Q: How does a small helical protein grip a surface where greasy side chains lie among amides and charges, and burying a polar group without a partner has a cost?

A: That is the problem posed by this nuclear transport factor 2-like protein from Haliotis, at a mostly helical site. All the structures and outcomes here come from computer models of the complex, not from measurement.

Q: The target sequence is: MGEMEQCKVIAHQFVQNYYETLDKIGLRQNLTHVYTDETQMMYEGQLYTGKQAVMEKLMILPGNMARMCSAVDALIIENGYLLVNIMGQQKVDQDPPLGFVHSFVLAQKESRIFIAKEIFRLVLHDL

The starting 83-residue minibinder is: SDEREERLKKAEKLAKEAAKKAKKEAKKLKESGASFSEILSAVVKIFNERKEKGKNSDFAHQLPWELLDALADLIDELYREFQ

The two are predicted to dock like this:
């Protein structure tokens, strides 16, 4: 019971930090804190491996974003990793919002939380 | 750079201080019969207050990540101790 409660707490805090950092270009480079050379990110169907490749992709995304997370779910999975799944809406500047889904596999090593795996996709009409 | 390293050190120090304060509060709540869920809520509140306090500092961008790491460590410690 307490283990599930702590996983929900960590997931919500991670997600809040992540989007506060991602959504403003002037802050975005601080995401290097959570990526490693082994991280794999699938972004809109394209695979990026390692901190450098992931950050290069993220830095070309729009510079001013905002989002509302409709759901943040978390489960402890094999080896104590944390699966986090987010559904919500992303807004770029004054454009109409678009839905998104975002998944992370988080790990903790040497008192640091980092992203092992990540999947992001905008939700378009073809769902 | 030396400036980035100094900002990280300041953020780490504040995160450690937040964890120390939150651990003291968690122990008081445990002694008062609070549930683990209530203890977690109080701990998170302390960490969020420290994040807010540091938002205008030169380490404001490092602090949320250092706080998250410290929070995760503390919660794991409390779960093990307060079984």
């Amino acid at each position: 019971m307490g283990e599930m409660e702590q996983c929900k707490v960590i997931a919500h805090q991670f997600v809040q930090n992540y989007y506060e950092t991602l959504d403003k270009i002037g802050l975005r480079q601080n995401l290097t804190h959570v990526y490693t050379d082994e991280t794999q990110m699938m972004y809109e169907g394209q695979l990026y491996t390692g901190k450098q490749a992931v950050m290069e992709k993220l830095m070309i995304l729009p510079g001013n974003m905002a989002r509302m997370c409709s759901a943040v779910d978390a489960l402890i999975i094999e080896n104590g990793y944390l699966l986090v799944n987010i559904m919500g809406q992303q807004k770029v500047d004054q454009d109409p919002p678009l839905g998104f889904v975002h998944s992370f596999v988080l790990a903790q090593k040497e008192s640091r939380i980092f992203i092992a795996k990540e999947i992001f996709r905008l939700v378009l009409h073809d769902l | 750079s030396d400036e980035r390293e100094e900002r990280l050190k300041k953020a780490e120090k504040l995160a450690k201080e937040a964890a120390k304060k939150a651990k003291k509060e968690a122990k008081k709540l445990k002694e008062s019969g609070a549930s683990f869920s209530e203890i977690l809520s109080a701990v998170v509140k302390i960490f969020n207050e420290r994040k807010e306090k540091g938002k205008n500092s030169d380490f404001a961008h490092q602090l949320p990540w250092e706080l998250l790491d410290a929070l995760a460590d503390l919660i794991d410690e409390l779960y093990r101790e307060f079984q």

Taking that as the first reference, is a binder with W65Y and D73H predicted to be worth pursuing?

A: No, it is predicted to bind far worse. Y65 keeps the hydrogen bond to target T21 but loses tryptophan's packing against F14, Y18 and H33. H73 gives up hydrogen bonds to target Q108 and S111. The smaller ring at 65 probably covers the surface less well, though either mutation could contribute.

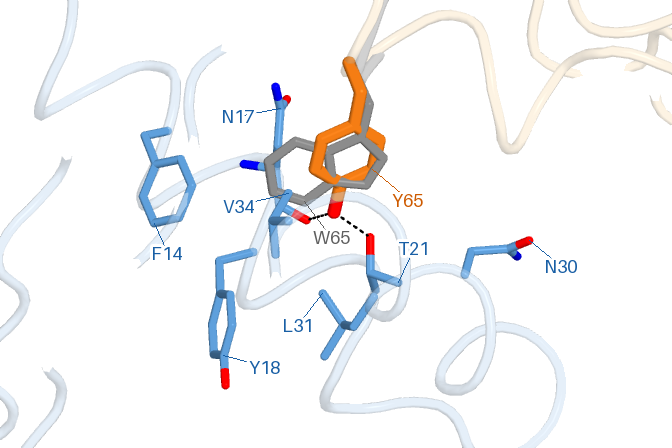
W65Y near target F14, Y18 and T21, with the old side chain gray, the new one orange and target residues blue. Here and below, any dashes link polar atoms that lie close in one sampled model; the discussion ignores those that don't recur across predictions.

Q: Could Q62E with D69N give a tighter modelled hold?

A: Yes, a tighter hold is predicted, and this becomes the reference. N69 loses a hydrogen bond to target H33 but keeps one to the I113 backbone, while binder E66 gains a salt bridge with target R112. Removing the neighbouring charge may favor that pairing. Position 62 only grazes the target, before and after.

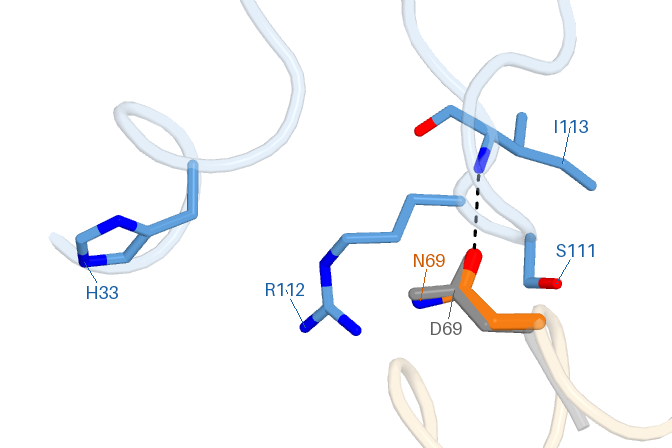
D69N beside target H33, R112 and I113.

Q: Do R4M, A72T and D73N represent an improvement?

A: No, predicted binding is neither better nor worse, so the reference stays. M4 loses arginine's hydrogen bond to target H33, T72 adds packing on I10, and N73 still bonds to Q108 and S111. Gains and losses may cancel.

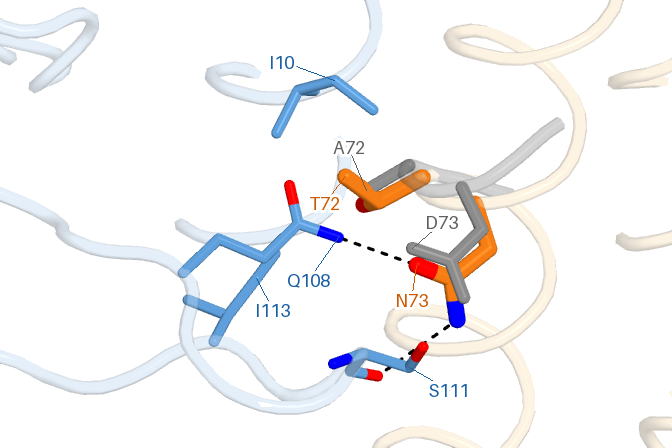
D73N and A72T near target I10, Q108 and S111.

Q: Do L68K, L71I and Y79F leave binding intact?

A: No, they severely impair predicted binding. The mutant has no reliable pose, so its contacts are unknown. L68 normally nestles among target I10, Q13, F14 and I113, and putting a charge in that largely oily spot is a plausible cause.

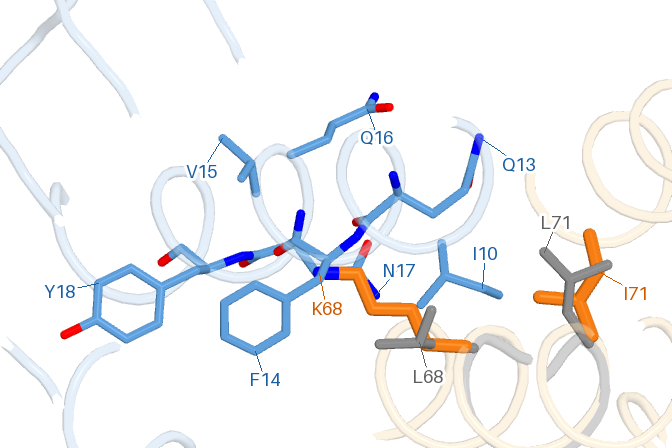
L68K and L71I, laid onto the reference pose, near target I10, Q13 and F14.

Q: Is the L40M, L68W, N69M mutant worth pursuing?

A: No, it is expected to bind much worse. W68 reaches leucine's partners and also target L106, but its bulk may unsettle the helix, since binder L71 and D73 lose contacts. M69 cannot hydrogen-bond to the target's I113 backbone as asparagine does, and M40 leaves E5.

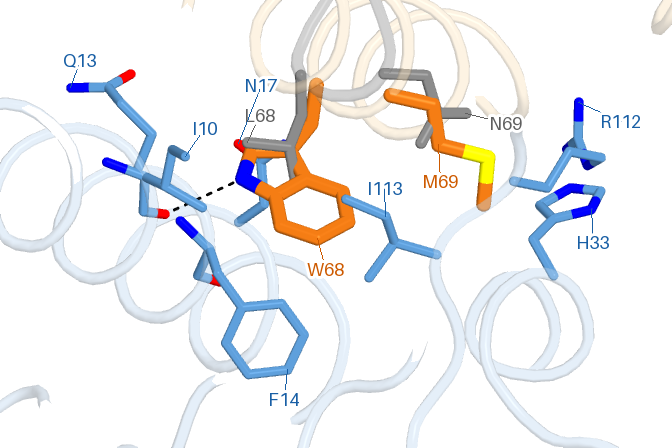
L68W and N69M near target F14, R112 and I113.

Q: Could F36H, H61N and I75F tighten the hold?

A: Yes, the computed hold is tighter, and all three carry forward. F75 lies on target Q6, V9 and I10, as isoleucine does, and its broad ring may cover them better. H36 and N61 loosen their contacts with target G2 and L27, so the contacts alone do not explain the gain.

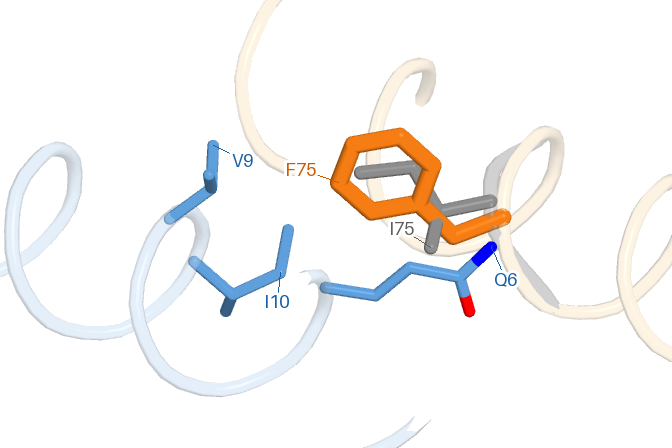
I75F against target Q6, V9 and I10.

Q: Are K51H, N69L and Q83F an improvement?

A: No, a large predicted regression. H51 trades lysine's salt bridge with target E20 and hydrogen bond to N17 for hydrogen bonds to Q13 and E20. L69 touches target I113 but cannot bond to its backbone. Both losses could matter, while position 83 makes no lasting contact.

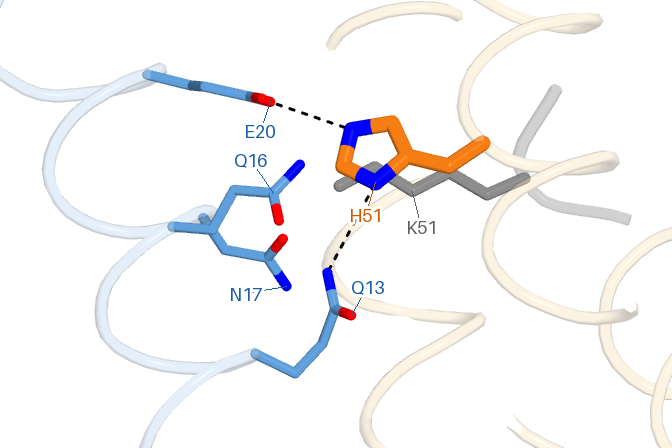
K51H near target Q13, N17 and E20.

Q: Does binding survive E66R with A72E?

A: No, it is predicted to suffer badly. R66 forfeits the salt bridge with target R112. E72 gains a hydrogen bond to target Q108 but puts a carboxylate against oily I113, and binder N69 loses its bond to that residue's backbone. Charge mismatch and crowding are both plausible.

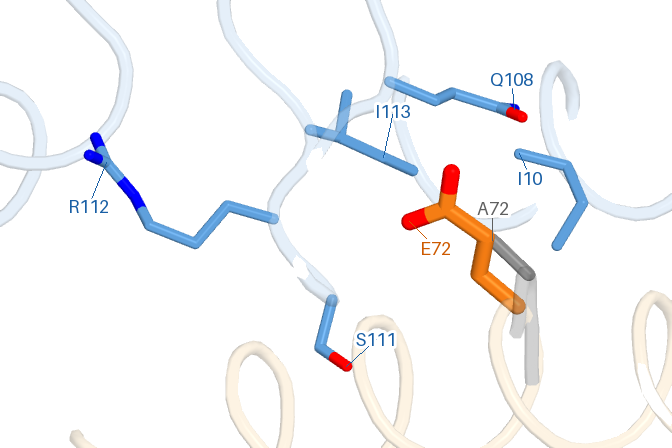
A72E near target Q108, R112 and I113.

Q: Is the L40V, S41K, N56G mutant worth pursuing?

A: Not for predicted binding, which is about unchanged. The shorter V40 keeps target E5 but no longer reaches V9, apparently at little cost. Positions 41 and 56 have no stable target contact either way.

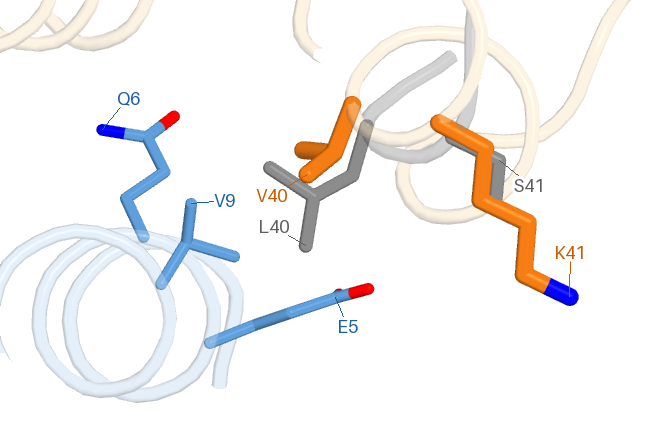
L40V and S41K near target E5, Q6 and V9.

Q: Could H36S, N48T and L71V strengthen the grip?

A: No, the modelled grip stays similar. S36 picks up target M1, T48 loses a faint touch on Q13, and V71 draws back from I10. These contacts seem to carry little weight.

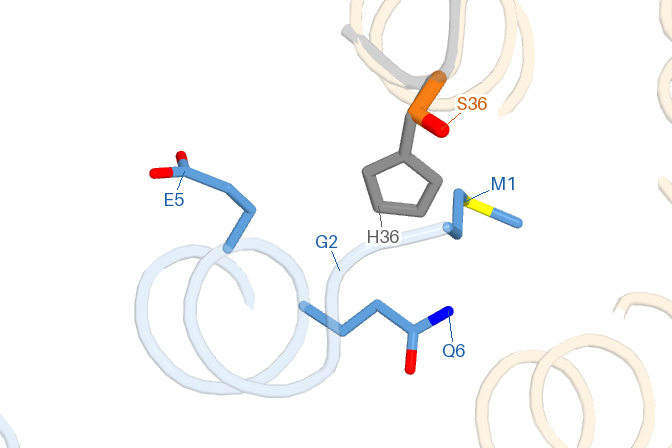
H36S near target M1, G2 and E5.

Q: Does L68V with F75H improve binding?

A: No, the prediction is a steep regression. V68 keeps only target Q13, losing I10, F14 and I113. H75 gains a hydrogen bond to target Q6 but leaves V9. Both shed hydrophobic contact, which one new bond probably cannot repay.

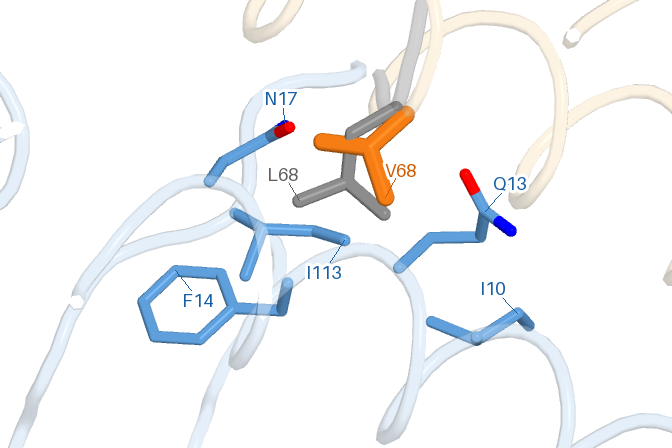
L68V near target I10, Q13, F14 and I113.

Q: Do K10Q, P64A and Y79R leave binding intact?

A: Yes, and they are predicted to improve it, making this the reference. R79 keeps tyrosine's contact with target E3 and adds packing and a hydrogen bond at Q6. A64 retains the backbone bond to target N17, while binder N61 gains hydrogen bonds to target T21 and N30, perhaps because replacing proline lets the helix settle. Binder Q10 has no steady contact, and no single mutation can claim the gain.

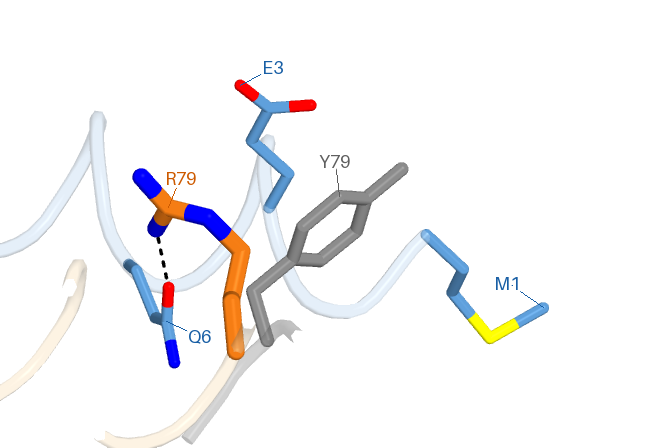
Y79R near target E3 and Q6.

Q: Is the N56D, D73A, L78I mutant worth pursuing?

A: Not for binding, which is computed to be much the same. A73 loses the hydrogen bond to target S111 but still rests against it, suggesting that bond is dispensable. I78 reaches target M1, and D56 finds no partner.

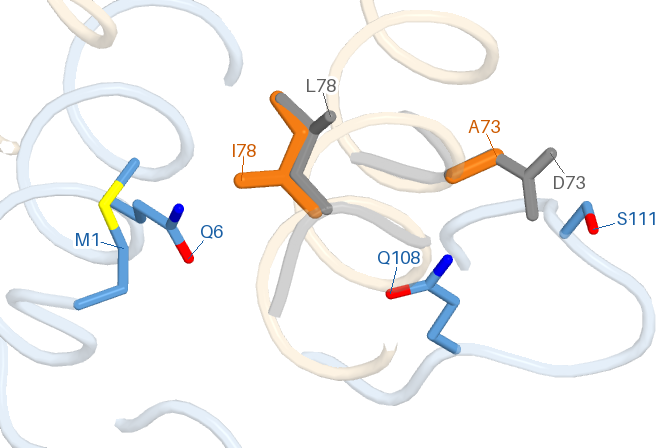
D73A and L78I near target S111 and M1.

Q: Could E12K and K28R give a firmer hold?

A: No, the expected hold stays similar. Neither position has a steady target contact in the reference. K12 brings a positive charge near target R112, but any repulsion appears mild or offset.

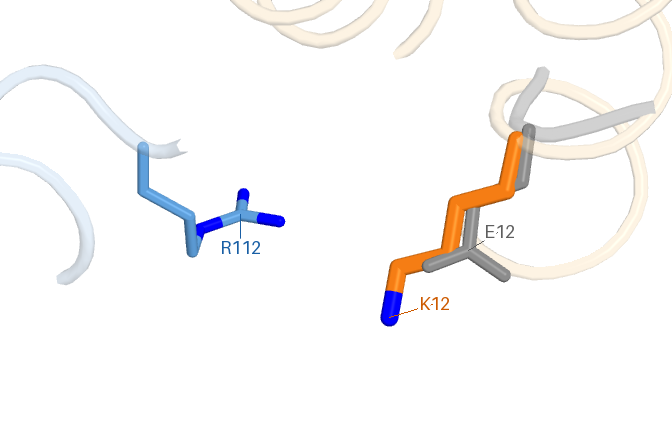
E12K near target R112.

Q: Is R4H with L40Y an improvement?

A: No, modelled binding is neither better nor worse. Position 4 switches its hydrogen bond from target N30 to H33. Y40 leaves target E5 for M1 and Q6, while binder R79 loses packing on Q6, so this looks like an even trade.

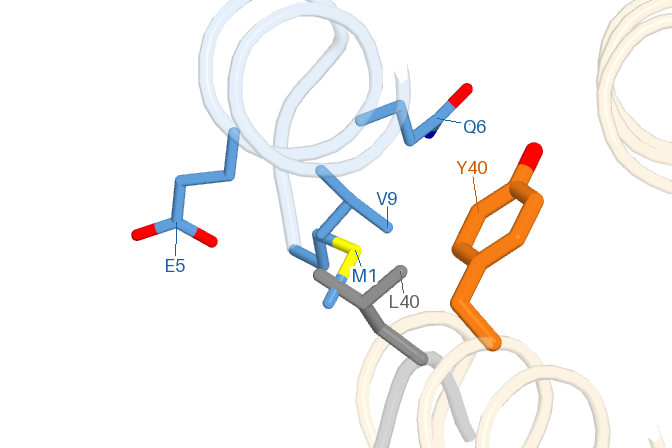
L40Y near target M1, E5 and Q6.

Q: Do V44I and D73F preserve binding?

A: Yes, it is predicted to be essentially untouched, and the reference stays. I44 sits on target V9 as valine does. F73 lies against target S111 without aspartate's hydrogen bond, suggesting room for a large side chain.

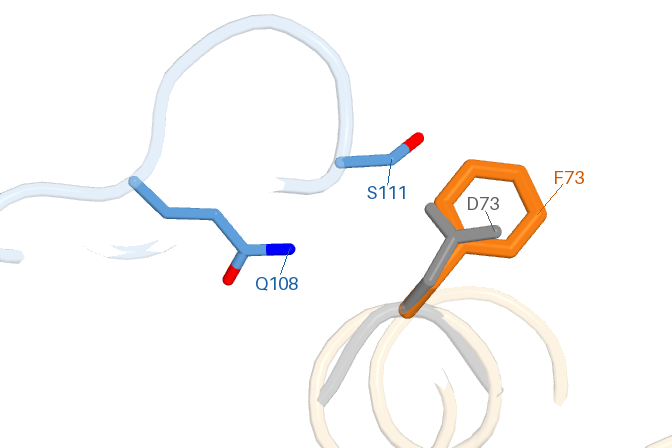
D73F near target Q108 and S111.

Q: Is the L40E, E66D, L68Y mutant worth pursuing?

A: No, it is predicted to bind far worse. The shorter D66 loses the salt bridge with target R112, and E40 moves from E5 to Q6. Y68 keeps leucine's partners, but binder V44, L71 and A72 lose their packing, as though the ring props the interface open.

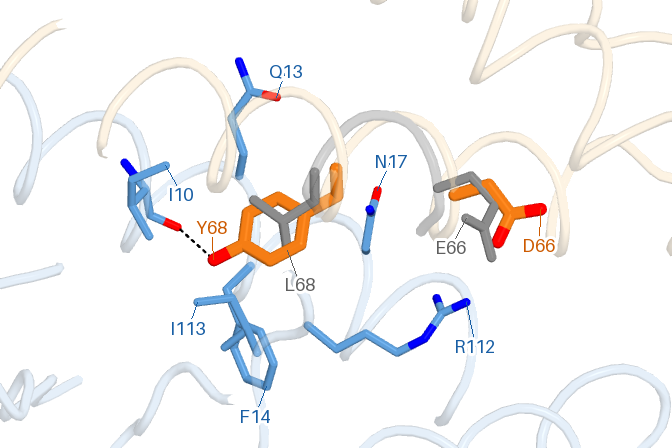
L68Y and E66D near target I10, F14 and R112.

Q: Could L40I and E62D tighten the hold?

A: No, the predicted hold stays similar. I40 keeps target E5 and adds Q6, while D62 only brushes N30, as glutamate does. Both swaps largely preserve the chemistry.

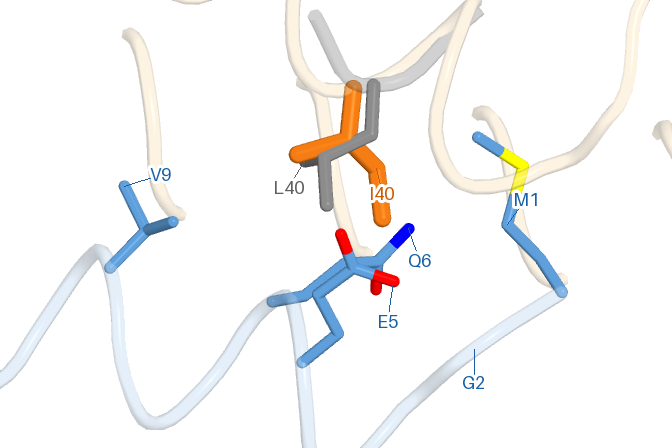
L40I near target E5 and Q6.

Q: Which design comes out best?

A: The reference carrying K10Q, F36H, H61N, Q62E, P64A, D69N, I75F and Y79R. It is predicted to bind far better than the start, with a confidently modelled interface.

Its sequence is: SDEREERLKQAEKLAKEAAKKAKKEAKKLKESGASHSEILSAVVKIFNERKEKGKNSDFANELAWELLNALADLFDELRREFQ

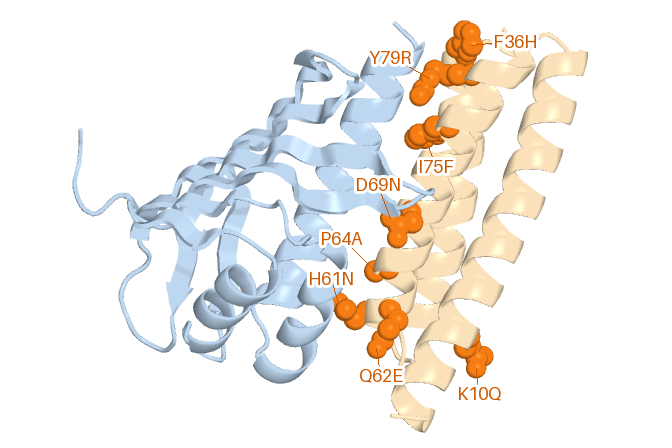
The final complex, with the target pale blue, the binder pale orange and side chains that differ from the start as orange spheres.

Q: What does this target want from a binder?

A: The predictions favor a well-fitted hydrophobic core on the binder's third helix: W65 over target F14 and Y18, L68 among I10, F14 and I113, a small residue at 72, and F75 across V9 and I10. Around it they favor matched polar groups: binder N69 for the target's I113 backbone, E66 for R112, K51 near N17 and E20, N61 for T21 and N30, and R79 for Q6.

Positions 40 and 73 accept several side chains with no predicted gain. Avoid making 68 larger, smaller or charged, making 69 purely hydrophobic, or shortening or reversing the charged side chain at 66. Each of these accompanies a large predicted loss, though always alongside other mutations, so the individual roles remain inferences.